# What one face of a DUF551 domain asks of an antibody

## The surface under the binder

Let me start with the surface itself. The target was a DUF551 domain-containing protein from Enterobacteriaceae, and the patch the antibody covered was mixed. I18, V27, L61 and P62 made a greasy edge. D24 and E50 supplied negative charge, R53 supplied positive charge, and H37, C42 and L51 lay on the far side.

Target sequence: MGWIKRSDHEPKHNQAVIVSDGTDVGVWRFRGFWPDHNGNGCSNQNSATELLREVSHWMPLPEPPTE

The binder was an antibody Fv, with a heavy chain (HC) and a light chain (LC), each numbered sequentially from its first residue.

Starting design: VH: QVQLLESGAELARPGASVKLSCKASGYTFRLYKMQWVRQRPGQGLEWIGAILPVIGRIRYSQKFKGKATLTADTSSSTASMQLSSLASEDSAVYYCARLDASEAYWGQGTSVTVSS VL: DIQMTQSPSSLSASLGGKVTITCKANQDNDKRVAWYQHKPGKGPRLLIYYASNLASGISSRFSGSGSGRDYSFSISNLEPEDAATYYCLQSYGGLRTFGGGTKLEIK

In the starting model, HC covered the greasy edge and reached D24 and E50 through K33, while LC covered L51, R53 and H37. Nobody measured binding here: the structures and the effects of every mutation were computed by a structure prediction model. Each step was compared with the current lead, which changed only when a step was predicted to be better.

## CDR-L3 and CDR-H1, near D24 and E50

The first step was LC G94K, and it was predicted to bind much worse, so the starting design remained the current lead. G94 sits in CDR-L3, where its backbone hydrogen-bonded to the target's D24. With lysine, the model found no reliable placement for the residue. Opposite charge alone evidently did not secure a contact with D24; the added bulk may have been the problem.

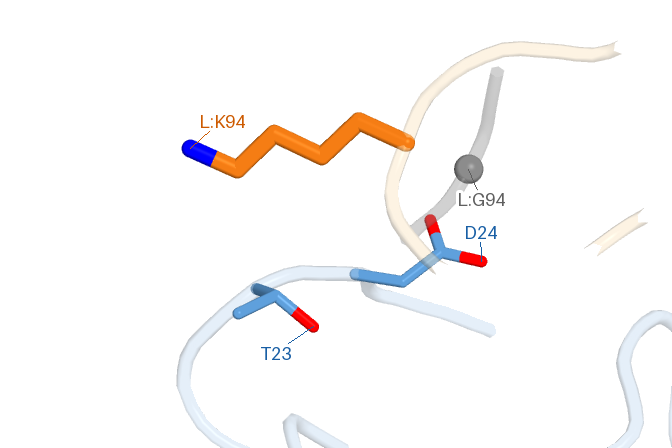
LC G94K laid onto the earlier design's pose, with the old side chain in gray, the new one in orange and the target's T23 and D24 in blue. In every panel, a dashed line is a polar contact in that particular model; some don't hold up in repeat predictions, and the text doesn't count them.

The second step paired HC R30Y with HC K33H, both in CDR-H1. Predicted affinity decreased, and the lead stayed. R30 had hydrogen-bonded to the backbone of P62 and packed on P64; K33 had formed salt bridges with D24 and E50. Neither replacement was placed confidently. Histidine is usually mostly uncharged, which could have weakened the pairing with the acids, but the two mutations were not separated.

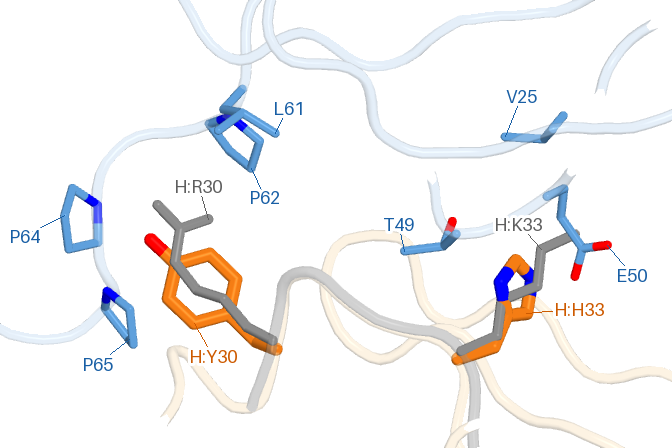
HC R30Y and K33H, shown with target residues including V25, E50, P62 and P64.

Next came HC V54L with LC G94R, a pair expected to reduce affinity greatly; it was not carried forward. V54, in CDR-H2, had packed on P62, and G94 still offered its backbone bond to D24. Both new residues lacked a dependable pose. Arginine, like lysine before it, put a long charged chain where glycine had none, though V54L may have contributed.

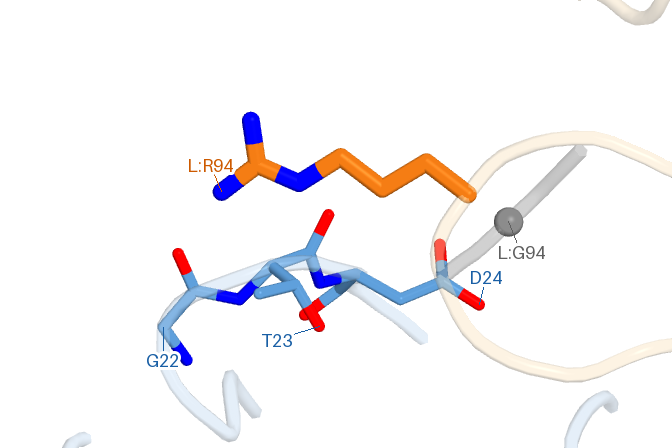
LC G94R laid onto the earlier design's pose, with the target's G22, T23 and D24.

Then HC Y32T and HC K33F were made together in CDR-H1. The pair was predicted to bind far worse, leaving the lead unchanged. Y32 had packed on T49, while K33 had bridged D24 and E50. The model placed neither new side chain with confidence. Phenylalanine has no charge to offer two acids, a plausible part of the loss.

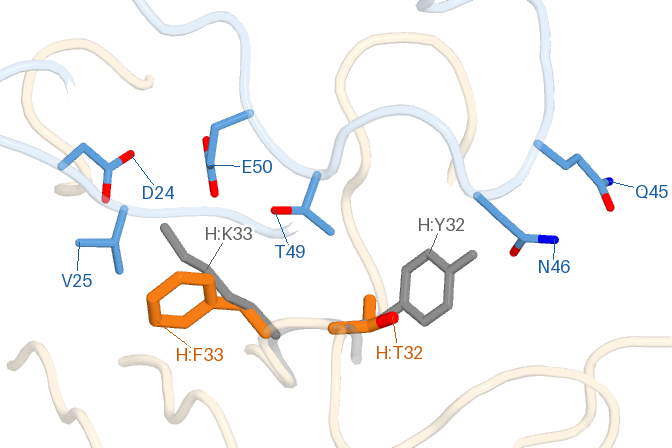
HC Y32T and K33F laid onto the earlier design's pose, with target residues including D24, V25, T49 and E50.

## CDR-H2 and CDR-H1, across D24 and V25

HC R57S followed, in CDR-H2. This one was expected to enhance affinity, and it became the current lead. R57 had paired with D24, hydrogen-bonded to the backbone of T23 and packed on V25; S57 kept only a faint touch on V25. HC L52 gained packing on V27. On paper that was a net loss of contacts, so they do not explain the gain. Perhaps R57's charge was dispensable with K33 also near D24.

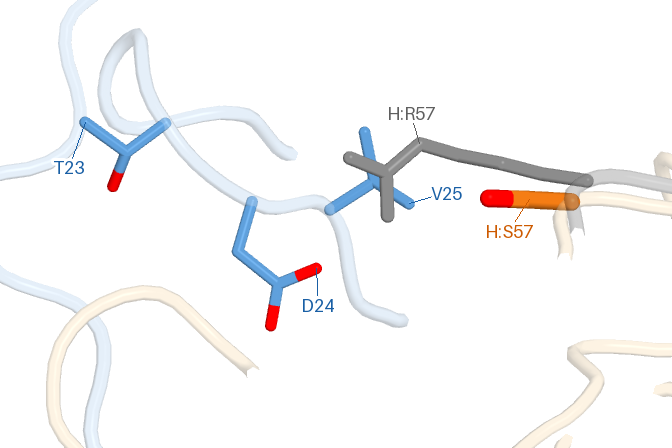
HC R57S beside the target's T23, D24 and V25.

HC K33R came next, on its own, and was predicted to hurt badly; the lead carrying S57 stayed. K33 had bridged D24 and E50, bonded to the backbone of V25 and packed on E50. R33 kept the positive charge yet had no trustworthy pose. So charge was not enough here, and arginine's larger head may have fitted poorly.

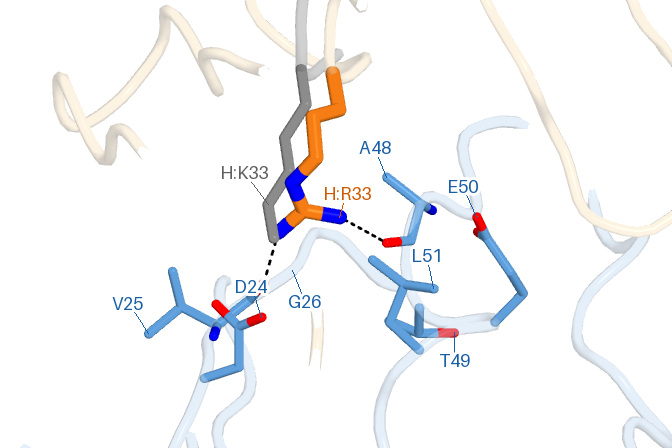
HC K33R near target residues including D24, V25, E50 and L51.

## CDR-L2 and CDR-H1, from the H37 loop to T49

With LC Y50Q, in CDR-L2, predicted affinity hardly moved, and the lead was kept. In that lead, Y50 hydrogen-bonded to the backbone of H37 and N38 and packed on N38, G39 and L51. Q50 only grazed N38, G39 and L51, and HC K33 lost its salt bridge with E50. These losses would suggest a penalty, but the prediction showed no clear one.

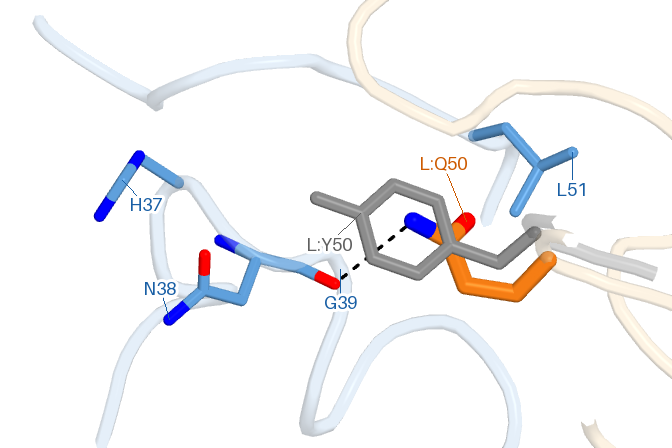
LC Y50Q beside the target's H37, N38, G39 and L51.

HC Y32N, in CDR-H1, was likewise expected to make little difference, and the lead did not change. Y32 had packed on T49; N32 made slight contact with Q45, N46 and S47 instead. HC R30 lost its bond to the backbone of P62, and K33 lost its contacts with E50. The aromatic ring at position 32 seemed replaceable.

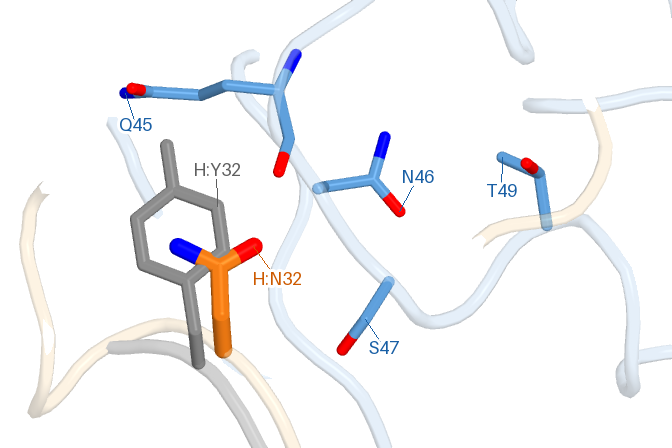
HC Y32N with the target's Q45, N46, S47 and T49.

## CDR-H2 and CDR-L2, from the V27 strand to C42

HC L52A, in CDR-H2, was predicted to be far worse for binding, so L52 stayed in the lead. Leucine had packed on G26 and V27, and alanine was left without a confident pose. The simplest inference is lost greasy surface: alanine is too small to fill leucine's space.

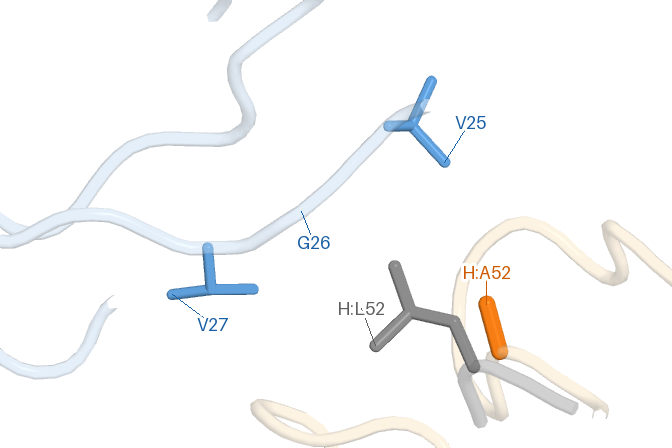
HC L52A laid onto the earlier design's pose, with the target's V25, G26 and V27.

The next step joined LC Y50D in CDR-L2 to LC R96E in CDR-L3. Predicted affinity decreased sharply, and neither mutation was kept. Y50 had contacted the stretch from H37 to G39, and L51; R96 had formed a salt bridge with E50. Neither new acid was placed reliably. E96 would have brought negative charge towards negative E50, a likely handicap, but Y50D's share is unknown.

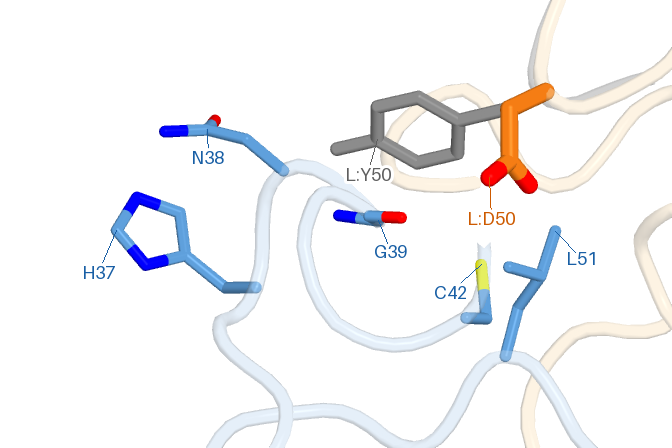
LC Y50D laid onto the earlier design's pose, with target residues including H37, N38, G39 and L51.

HC Y32F and HC L99P were then tried together, in CDR-H1 and CDR-H3, with almost no predicted change; the lead held. Y32 had packed on T49, and F32 packed on S47. L99 had only brushed T49, and P99 had no lasting contact. LC R32 gained a bond to the backbone of E50, while K33 lost E50 and HC R59 lost its salt bridge with D24. The gain and losses may have roughly balanced.

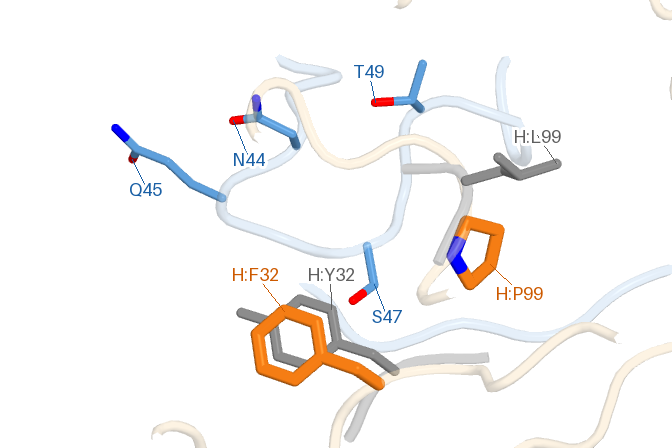
HC Y32F and L99P near the target's N44, Q45, S47 and T49.

## CDR-H2 and CDR-L3, from P62 to T23

HC V54L and HC S57T, both in CDR-H2, made a pair predicted to bind much worse, and the lead stood. The contacts do not explain it. L54 packed on I18 as well as P62, T57 packed on V25, and LC G94 regained its backbone bond to D24. R30's bond to the backbone of P62 disappeared, but that had also happened with Y32N, at little predicted cost.

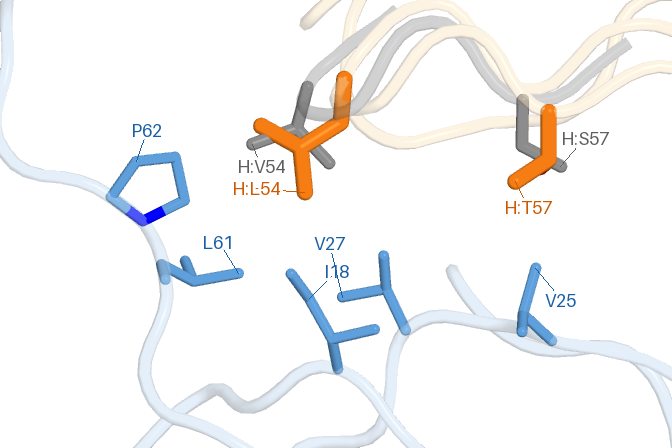
HC V54L and S57T with target residues including I18, V25, L61 and P62.

HC S57Y came with LC G93D, a pairing expected to help, and both entered the current lead. S57 had barely reached V25; Y57 packed on D24 and V25 and hydrogen-bonded to D24 and the backbone of V25. In CDR-L3, G93 had only light contact with T23 and D24, whereas D93 bonded to T23 and bridged R53. Tyrosine's size and polarity suited this mixed spot, and D93's charge suited R53, but the credit cannot be divided.

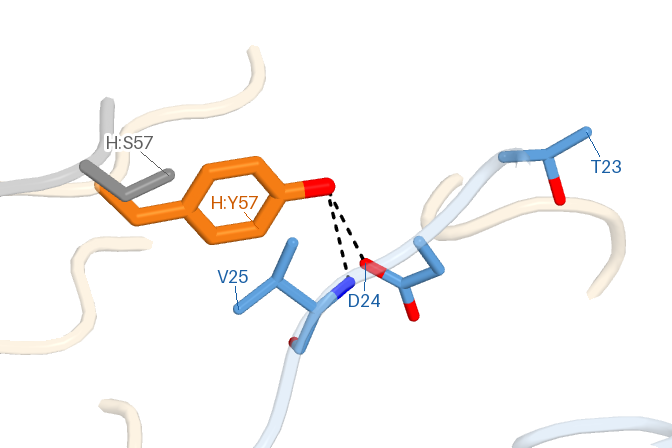
HC S57Y beside the target's T23, D24 and V25.

HC L52F and LC R96K were combined next. Predicted affinity stayed about level, and the lead remained as it was. F52 still packed on G26 and V27 and added V25; K96 kept the salt bridge with E50. Both swaps preserved the basic chemistry, greasy for greasy and positive for positive, which may be why so little changed.

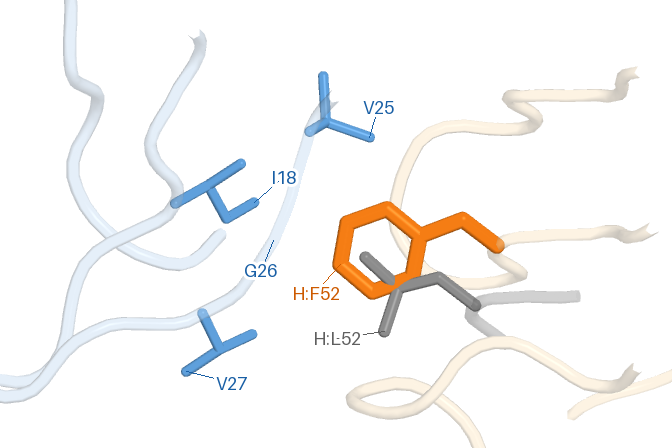
HC L52F against the target's I18, V25, G26 and V27.

## CDR-H3 and the light chain, from C42 to R53

HC A101I, in CDR-H3, was predicted to have little effect, so A101 was retained. Alanine had lightly touched C42, E50 and L51. Isoleucine packed on all three, and on A48 too. More greasy contact did not bring a clear predicted gain.

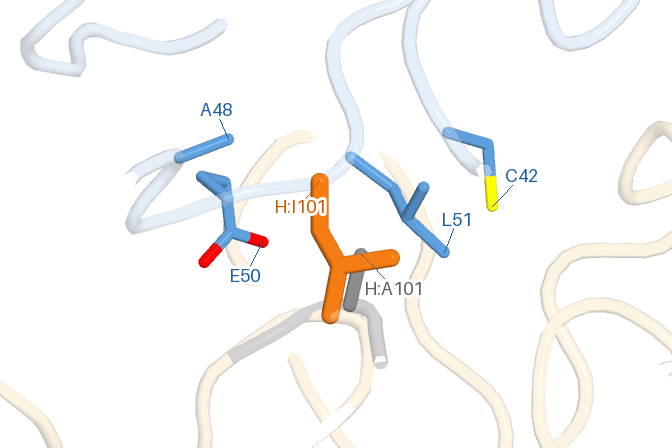
HC A101I with the target's C42, A48, E50 and L51.

LC Y50F and LC S91K arrived together and were predicted to bind better, giving a new current lead. Y50 had bonded to the backbone of G39 and packed there; F50 gave up that bond and packed on N38, G39 and C42. In CDR-L3, S91 had just brushed L51, whereas K91 formed salt bridges with D24 and E50. A positive charge facing two acids is a sensible reason for some of the gain, but neither mutation was tested alone.

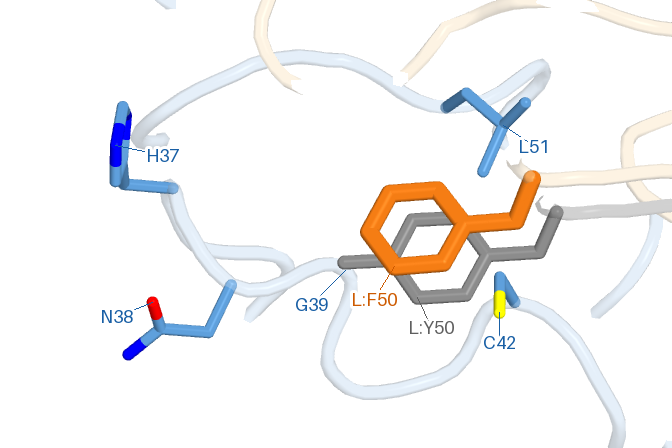
LC Y50F with target residues including N38, G39, C42 and L51.

HC V54Q and LC F50D were the next pair, expected to reduce affinity greatly; the lead kept V54 and F50. Q54 still packed on L61 and P62. D50 lost the packing on N38, G39 and C42 and bridged R53 instead, while LC D30 stopped packing on R53 and LC R32 came near that like charge. Trading an aromatic ring for an acid may have cost more than the new bridge returned, though V54Q's part is unresolved.

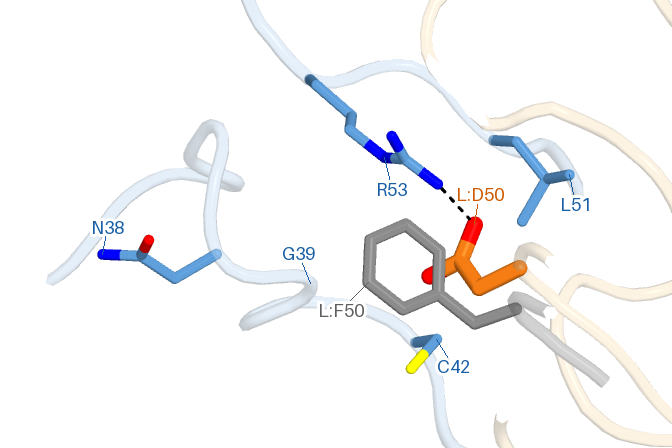
LC F50D with target residues including N38, G39, C42 and R53.

That was the last step, so the overall best was the lead carrying HC R57Y with LC Y50F, S91K and G93D. It was predicted to bind far better than the starting design, with moderate confidence in its interface.

Final design: VH: QVQLLESGAELARPGASVKLSCKASGYTFRLYKMQWVRQRPGQGLEWIGAILPVIGYIRYSQKFKGKATLTADTSSSTASMQLSSLASEDSAVYYCARLDASEAYWGQGTSVTVSS VL: DIQMTQSPSSLSASLGGKVTITCKANQDNDKRVAWYQHKPGKGPRLLIYFASNLASGISSRFSGSGSGRDYSFSISNLEPEDAATYYCLQKYDGLRTFGGGTKLEIK

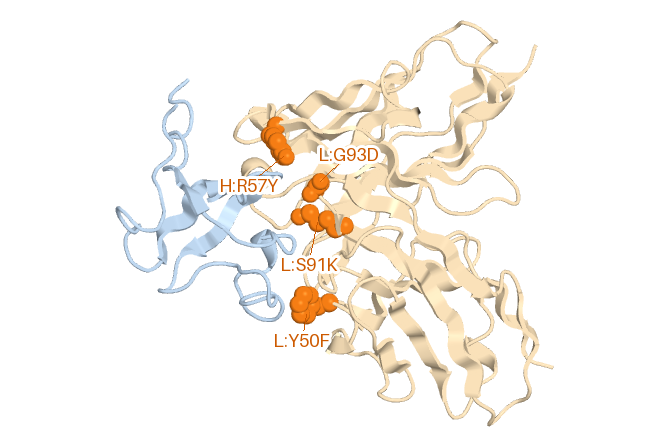
The whole final complex, with the target in pale blue, the binder in pale orange and the side chains that differ from the start as orange spheres.

## What this target wants from a binder

The predictions favor lysine at HC 33, facing D24 and E50: arginine alone was much worse, and the steps containing histidine or phenylalanine also lost. They favor positive charge at LC 96, where lysine held the bridge to E50, and K91 looks useful beside it, although it arrived with Y50F.

Against G26 and V27, HC 52 needs a large greasy side chain; leucine served, phenylalanine appeared tolerable, and alanine was not. HC 57 is best read as a place for tyrosine over D24 and V25, with the caution that it came with G93D. At LC 50, the predictions favor an aromatic residue over aspartate near N38, G39 and C42, while glutamine looked neutral in the earlier lead.

HC 32 and HC 101 were forgiving in the changes tried. What the predictions advise against is a long charged chain at LC 94 and an acid at LC 96 facing E50. HC 54 stays open: leucine and glutamine appeared only in losing pairs, so keeping valine is the cautious choice.